The target was a DUF771 domain-containing protein from Macrococcus, possibly a single domain of it, with the sequence: MQSLNVTINIPSDLVVVPKKEYEELLIAVDKSPKWWTMEDLEEKLQRERKWIIKHLIKDNVIGQHIATMTLFPPPGGHYRFDAKRLNKFIDENFDLIKERLE

The starting binder was a nanobody (VHH) of 121 residues: EVQLVESGGGTVQPGGSLRLSCEVSGTGIRILLMGWDRQAPGKQRELVATIFSDGGTKYADSVKGRFAISRDKDKNTVYLEMNNLKPEDTAVYYCDVAYWDKRRKKIYQSWGQGTQVTVSS

Residues are numbered sequentially along each chain, without an antibody numbering scheme. The site was largely helical, combining the target's hydrophobic Val61, Ile62, Phe89 and Leu96 with polar residues such as Gln64, His65, Thr68 and Asn93 and charged ones such as Arg85, Glu92, Asp95 and Glu99. All three of the binder's CDR loops reached it. Every structure and binding effect described here was computed, and none was measured.

## Step 1: Ser53Tyr and Ile107Leu

In the starting binder, Ser53 of CDR2 grazed the target's His65, while Ile107 of CDR3 packed against its Val61, Ile62 and Leu96. With Ser53Tyr and Ile107Leu, the design ranked worse. No reliable pose emerged, so contacts could not explain why.

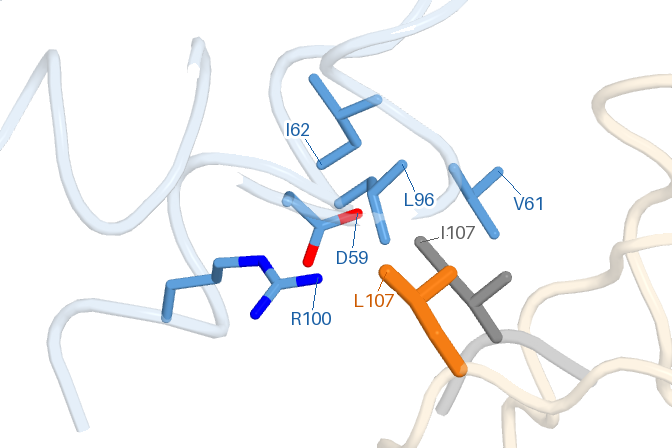
Ile107Leu near target Val61, Ile62 and Leu96, with the old side chain gray, the new one orange and target residues blue. The close-ups each come from a single predicted structure, whose polar contacts are dashed; some don't hold up in repeat predictions, and the text doesn't count them.

## Step 2: Phe52Gly and Ile107Arg

Phe52Gly removed a CDR2 ring lying on target Gln64, His65 and Thr68, and Ile107Arg put a charge at the hydrophobic contact around Val61. Predicted binding was reduced, and the pose was uncertain. Either mutation could have cost nonpolar packing.

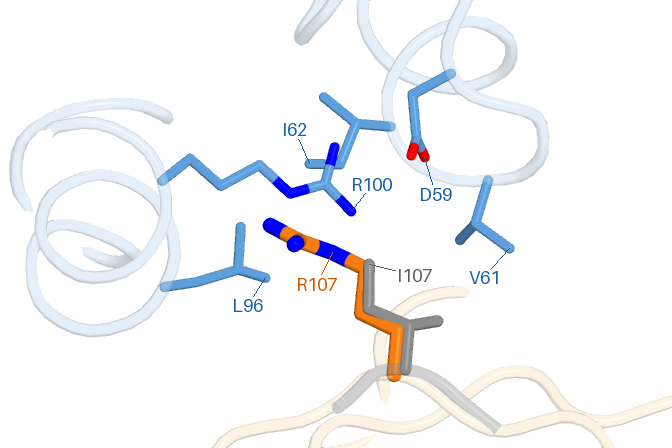
Ile107Arg laid onto the earlier pose, near target Val61, Ile62 and Leu96.

## Step 3: Ser53Asp and Ile107Val

Ser53Asp placed an acid beside the target's His65, while Ile107Val shortened the side chain resting on Val61, Ile62 and Leu96. The pair was predicted to be harmful. Without a dependable pose, the effects of charge and size could not be separated.

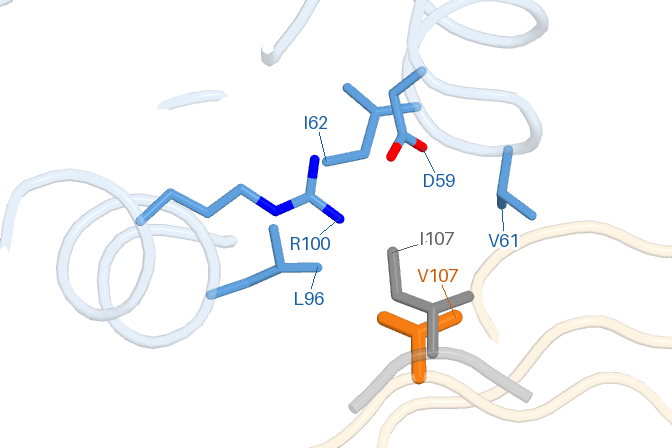
Ile107Val laid onto the earlier pose, near target Val61, Ile62 and Leu96.

## Step 4: Ala98Leu and Trp100Tyr

Ala98Leu enlarged a CDR3 residue that touched target Val61. Trp100Tyr replaced a ring that hydrogen-bonded to target Asp95 and packed on Asp95, Leu96 and Glu99. This variant ranked worse and could not be placed confidently. Crowding by leucine and poorer coverage by tyrosine were both plausible.

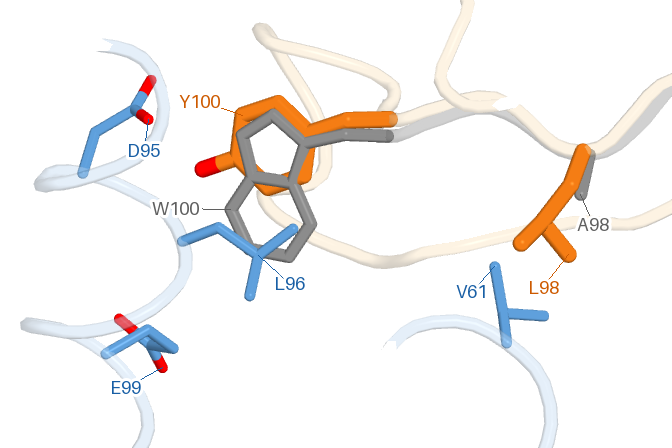
Ala98Leu and Trp100Tyr laid onto the earlier pose, with target Val61, Asp95, Leu96 and Glu99.

## Step 5: Thr50Gln and Gly56Tyr

Thr50Gln and Gly56Tyr altered two CDR2 residues, the first without a steady target contact and the second only brushing the target's Arg85. Predicted binding improved, and this became the best design so far. Gln50 hydrogen-bonded to target Gln64 and Tyr56 packed on Thr68, although the binder's Ile107 lost contact with Leu96. The longer side chains probably reached previously unused surface, but neither could be credited alone.

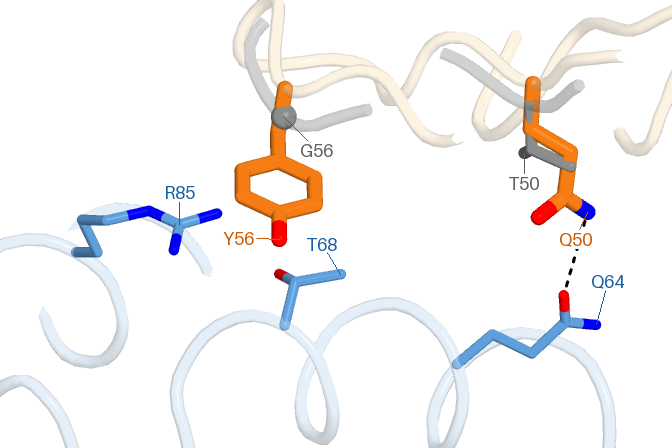
Thr50Gln and Gly56Tyr with target Gln64, Thr68 and Arg85.

## Step 6: Trp100Tyr and Ile107Val

Trp100Tyr and Ile107Val shrank two CDR3 residues, one spanning target Asp95, Leu96 and Glu99, the other resting on Val61 and Ile62. Together they were predicted to impair binding. Tyr100 kept only Leu96, losing the hydrogen bond to Asp95, and Val107 exchanged Ile62 for Leu96. The reduced reach at position 100 was a likely contributor.

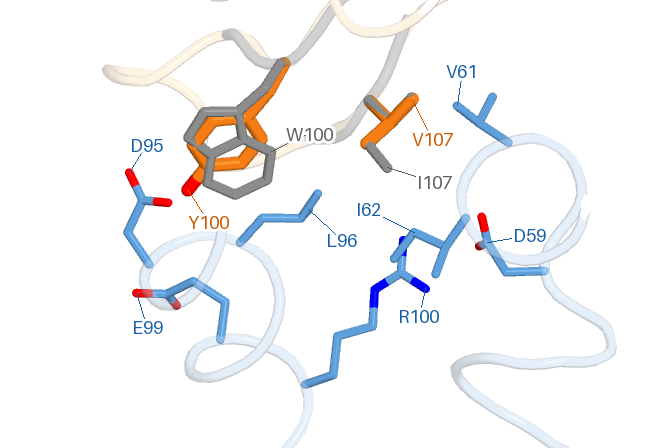
Trp100Tyr and Ile107Val with target Val61, Ile62, Asp95, Leu96 and Glu99.

## Step 7: Leu32Tyr

Leu32 of CDR1 packed on target Val61 and Leu96, and its backbone hydrogen-bonded to His65. Leu32Tyr ranked far worse. No convincing pose was found, perhaps because a rigid ring with a polar tip did not fit a space suited to leucine.

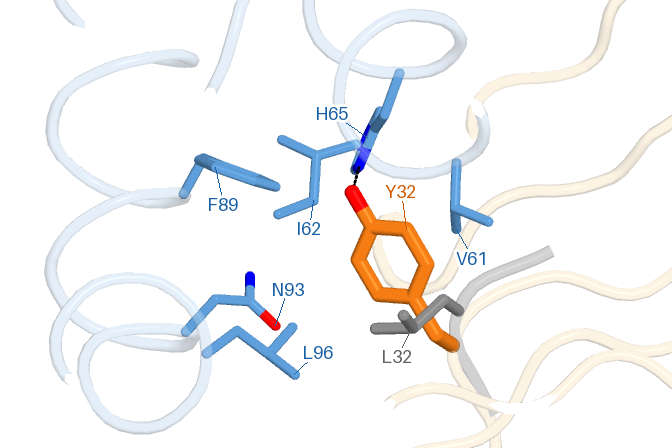
Leu32Tyr among target Val61, Ile62, His65, Phe89 and Leu96.

## Step 8: Asp54Tyr and Trp100Phe

Asp54Tyr replaced the CDR2 acid that formed a salt bridge with target Arg85. Trp100Phe changed the ring lying on Asp95, Leu96 and Glu99. Predicted binding fell sharply, leaving no trustworthy pose. Tyrosine lacked the charge for the bridge and phenylalanine could not hydrogen-bond to Asp95, so either might have been responsible.

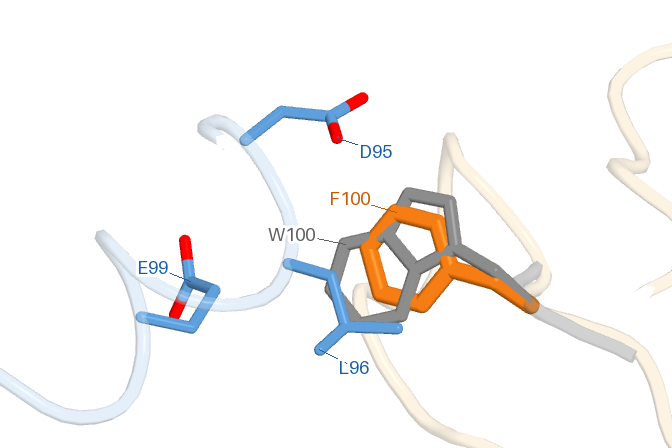
Trp100Phe with target Asp95, Leu96 and Glu99.

## Step 9: Tyr56Phe and Gln109Glu

Tyr56Phe took the hydroxyl from the ring on target Thr68. Gln109Glu charged a CDR3 residue that hydrogen-bonded to target Asn60 and packed on Val61. The pair was predicted to be harmless but was not retained. These contacts all persisted, suggesting that neither the hydroxyl nor the neutral amide was essential.

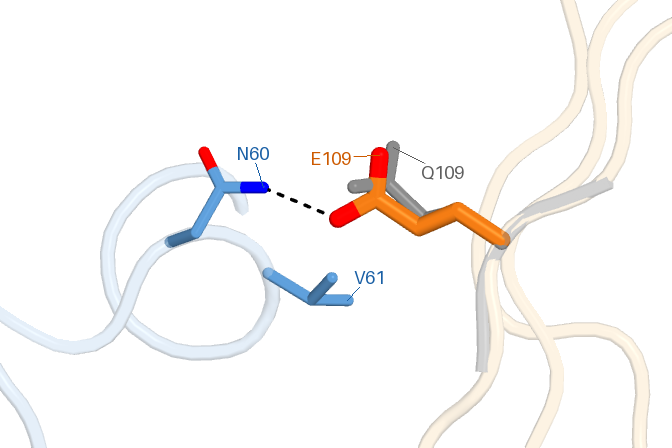
Gln109Glu with target Asn60 and Val61.

## Step 10: Leu33Asn and Gln50Thr

Leu33Asn made polar a CDR1 residue that now only skimmed target Gln64 and His65, while Gln50Thr reverted the residue hydrogen-bonded to Gln64. The design ranked far worse, and its pose was unreliable. Threonine was probably too short for that bond, though losing the leucine may also have mattered.

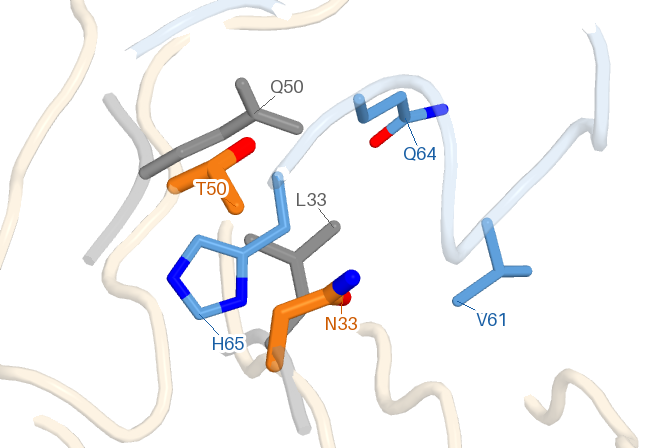
Leu33Asn and Gln50Thr with target Val61, Gln64 and His65.

## Step 11: Ala98Gly

Ala98Gly removed the methyl group that rested on the target's Val61. It was predicted to be helpful and was carried forward. Gly98 scarcely touched Val61, but binder Leu33 now packed on Val61 and Gln64, and binder Asp54 hydrogen-bonded to His65. The binder's Leu32 and Gln109 lost their hydrogen bonds to His65 and Asn60, respectively. Extra room or flexibility may have let the loops settle differently, consistent with the poorer result for the pair containing Leu98.

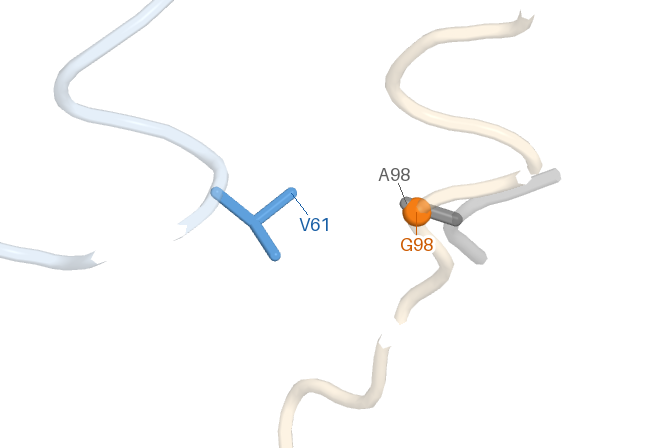
Ala98Gly beside target Val61.

## Step 12: Phe52Lys

Phe52Lys exchanged the ring on target Gln64, His65 and Thr68 for a flexible, charged chain. Predicted binding was greatly reduced, with no credible pose. As with glycine earlier, the loss of a broad, flat packing surface was a likely cause.

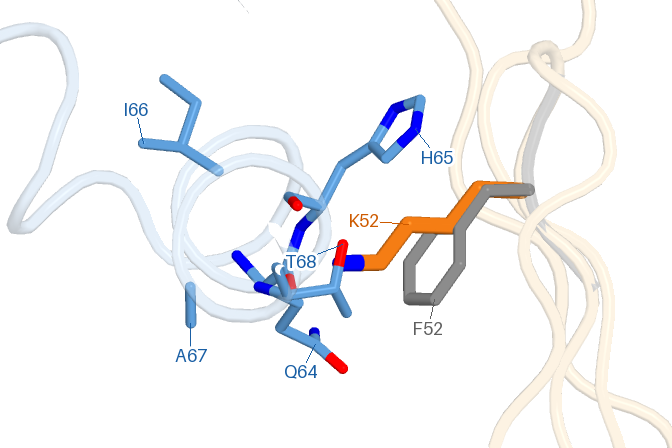
Phe52Lys laid onto the earlier pose, near target Gln64, His65 and Thr68.

## Step 13: Arg30Lys

Arg30 of CDR1 hydrogen-bonded to target Asn93 and formed a salt bridge with Asp95. Arg30Lys left predicted binding essentially unchanged and was not adopted. Lysine kept both interactions and added a hydrogen bond to the backbone of target Glu92, so either positive side chain apparently served in this setting.

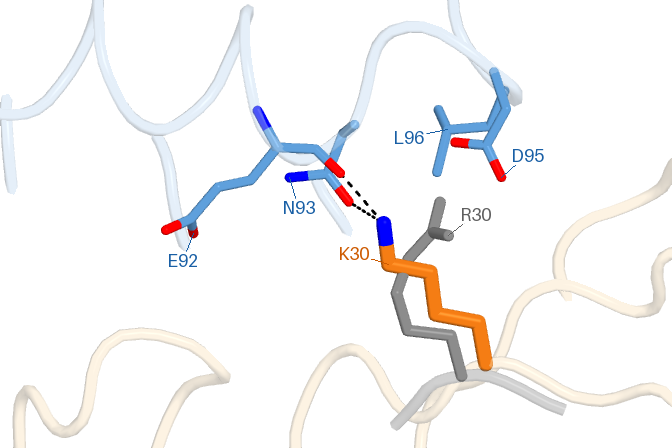
Arg30Lys with target Glu92, Asn93 and Asp95.

## Step 14: Ser53Tyr and Ile107Leu

The mutations of step 1, Ser53Tyr and Ile107Leu, were applied to the best design so far, where Ser53 grazed target His65 and Ile107 packed on Val61 and Ile62. This time the design ranked better, and both were kept. Tyr53 packed on target His65, Phe89 and Glu92 and hydrogen-bonded to Glu92 and Asn93, while Leu107 preserved the isoleucine's contacts. Binder Gln109 traded packing on Val61 for a hydrogen bond to Gln64, Arg30 lost Asn93, and Leu32 lost Leu96. The contacts pointed toward tyrosine as the source of the gain, without isolating it. The intervening mutations at binder positions 50, 56 and 98 may have given a pose able to accommodate the pair.

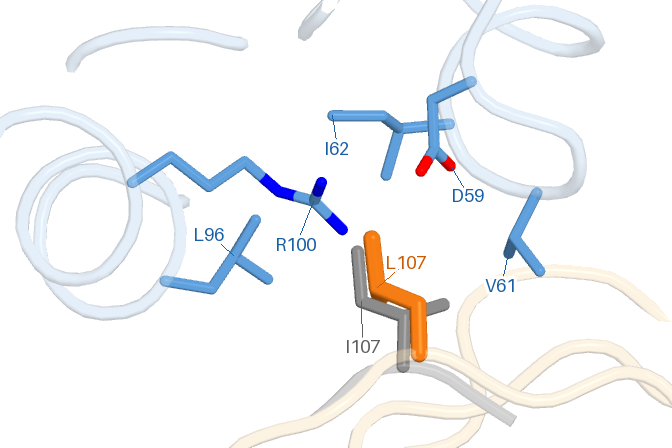
Ile107Leu with target Val61, Ile62 and Leu96.

## Step 15: Gly28Asp

Gly28Asp added an acid at a CDR1 position with no steady target contact. It was predicted to be very harmful. Asp28 made no steady contact either, so the interface offered no explanation; the loop may have needed glycine's backbone freedom.

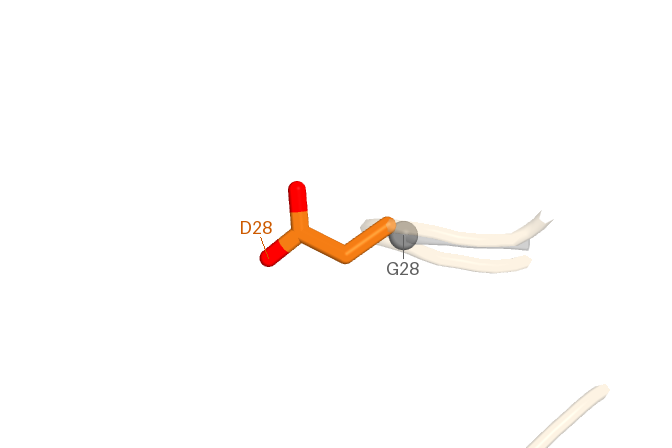
Gly28Asp, with no target residue close enough to be drawn.

## Step 16: Tyr99Phe

The binder's Tyr99, in CDR3, lay at the fringe of target Val61. Tyr99Phe ranked about the same and was set aside. Phenylalanine remained equally peripheral, and the hydroxyl seemed to contribute little.

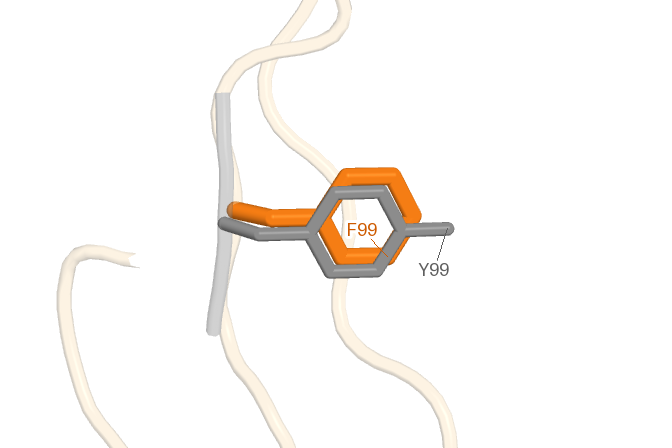
Tyr99Phe, with no target residue near enough to be shown.

## Step 17: Tyr53Val

Tyr53Val replaced the ring that engaged target His65, Phe89, Glu92 and Asn93. The mutation was predicted to impair binding. Valine only brushed His65, although binder Leu32 regained Leu96. This single change supported a role for Tyr53, whose length and hydroxyl probably allowed packing and hydrogen bonding at once.

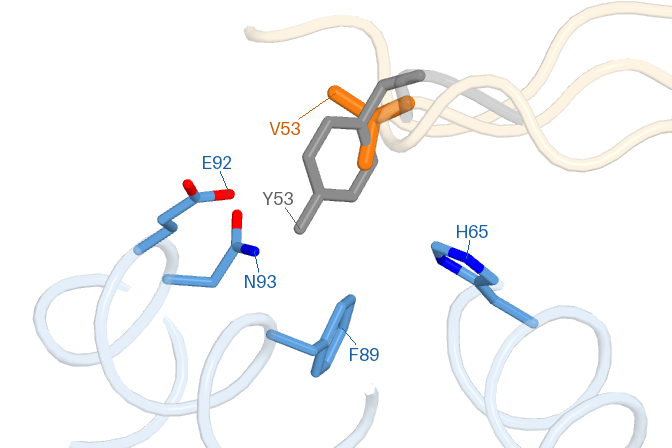
Tyr53Val with target His65, Phe89, Glu92 and Asn93.

## Step 18: Gly28Asp and Tyr108Arg

Gly28Asp, at a position without steady contacts, was combined with Tyr108Arg, at a CDR3 residue that hardly touched target Val61. The variant ranked worse. Neither position gained a contact. Asp28, already harmful alone, could have accounted for the decline, which left arginine's effect uncertain.

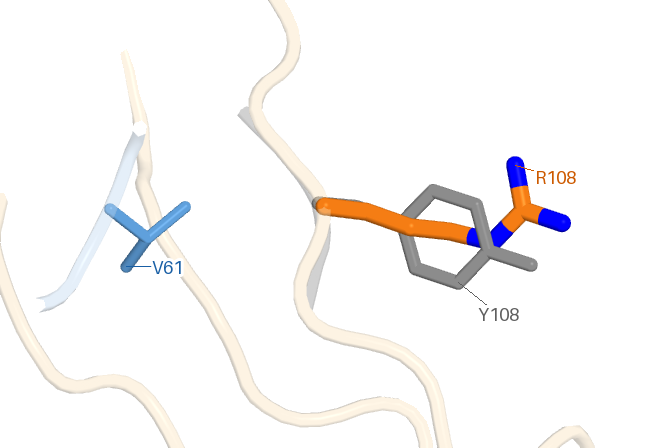
Tyr108Arg near target Val61.

## Step 19: Arg30Lys and Tyr108Leu

Arg30Lys changed the residue bridging to target Asp95, and Tyr108Leu changed the one at the edge of Val61. Predicted binding was reduced. Lys30 hydrogen-bonded to target Asn93 and the Glu92 backbone but, unlike in step 13, formed no salt bridge. Leu108 stayed marginal, while binder Leu32 and Leu107 gained packing on target Leu96 and Asp59, respectively. The missing bridge or the missing tyrosine could have been the cause.

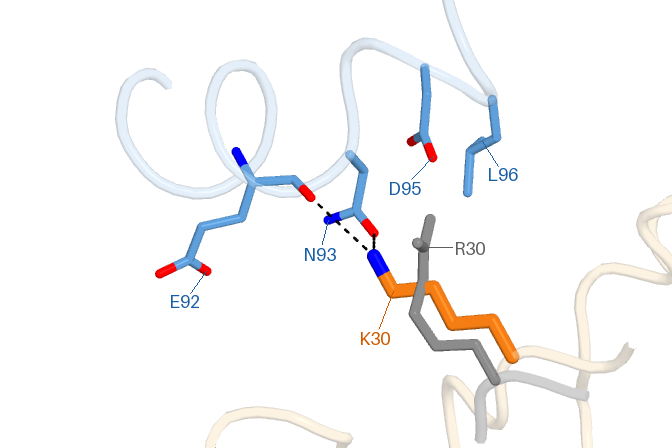
Arg30Lys with target Glu92, Asn93, Asp95 and Leu96.

## The resulting design

The best design overall came from step 14 and carried Thr50Gln, Ser53Tyr, Gly56Tyr, Ala98Gly and Ile107Leu. It ranked far better than the start, with a moderately confident predicted interface. Its sequence was: EVQLVESGGGTVQPGGSLRLSCEVSGTGIRILLMGWDRQAPGKQRELVAQIFYDGYTKYADSVKGRFAISRDKDKNTVYLEMNNLKPEDTAVYYCDVGYWDKRRKKLYQSWGQGTQVTVSS

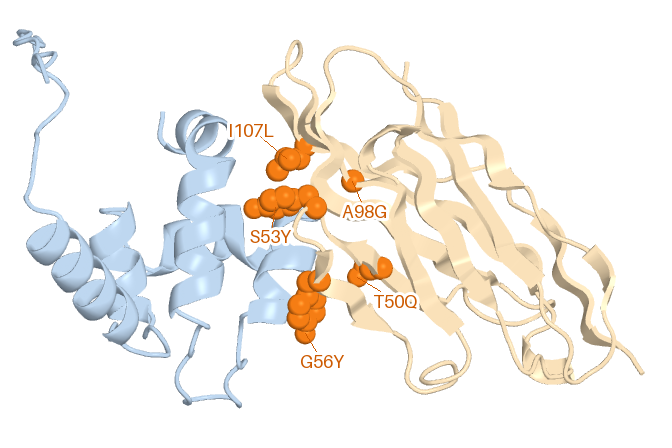
The final complex, with the target pale blue, the binder pale orange and side chains that differ from the start as orange spheres.

The predictions favored a binder with an aromatic CDR2: Phe52 on target Gln64, His65 and Thr68, Tyr53 reaching Phe89, Glu92 and Asn93, and a ring at 56 on Thr68 and Arg85. Binder Leu33 and Leu107 covered the target's hydrophobic Val61, with glycine preferred nearby at 98, and the large ring of Trp100 lay on target Leu96 and Glu99. Glutamines at binder positions 50 and 109 hydrogen-bonded to target Gln64. Complementary charges completed the interface, pairing binder Arg30, Asp54 and Lys105 with target Asp95, Arg85 and Glu99, respectively.

The predictions most clearly disfavored tyrosine at binder position 32, lysine at 52, valine at 53 and aspartate at 28, the last despite its lack of steady target contact. Smaller rings at 100 and replacements of Leu33, Asp54 or Tyr108 also fared poorly, though only in combination with other mutations.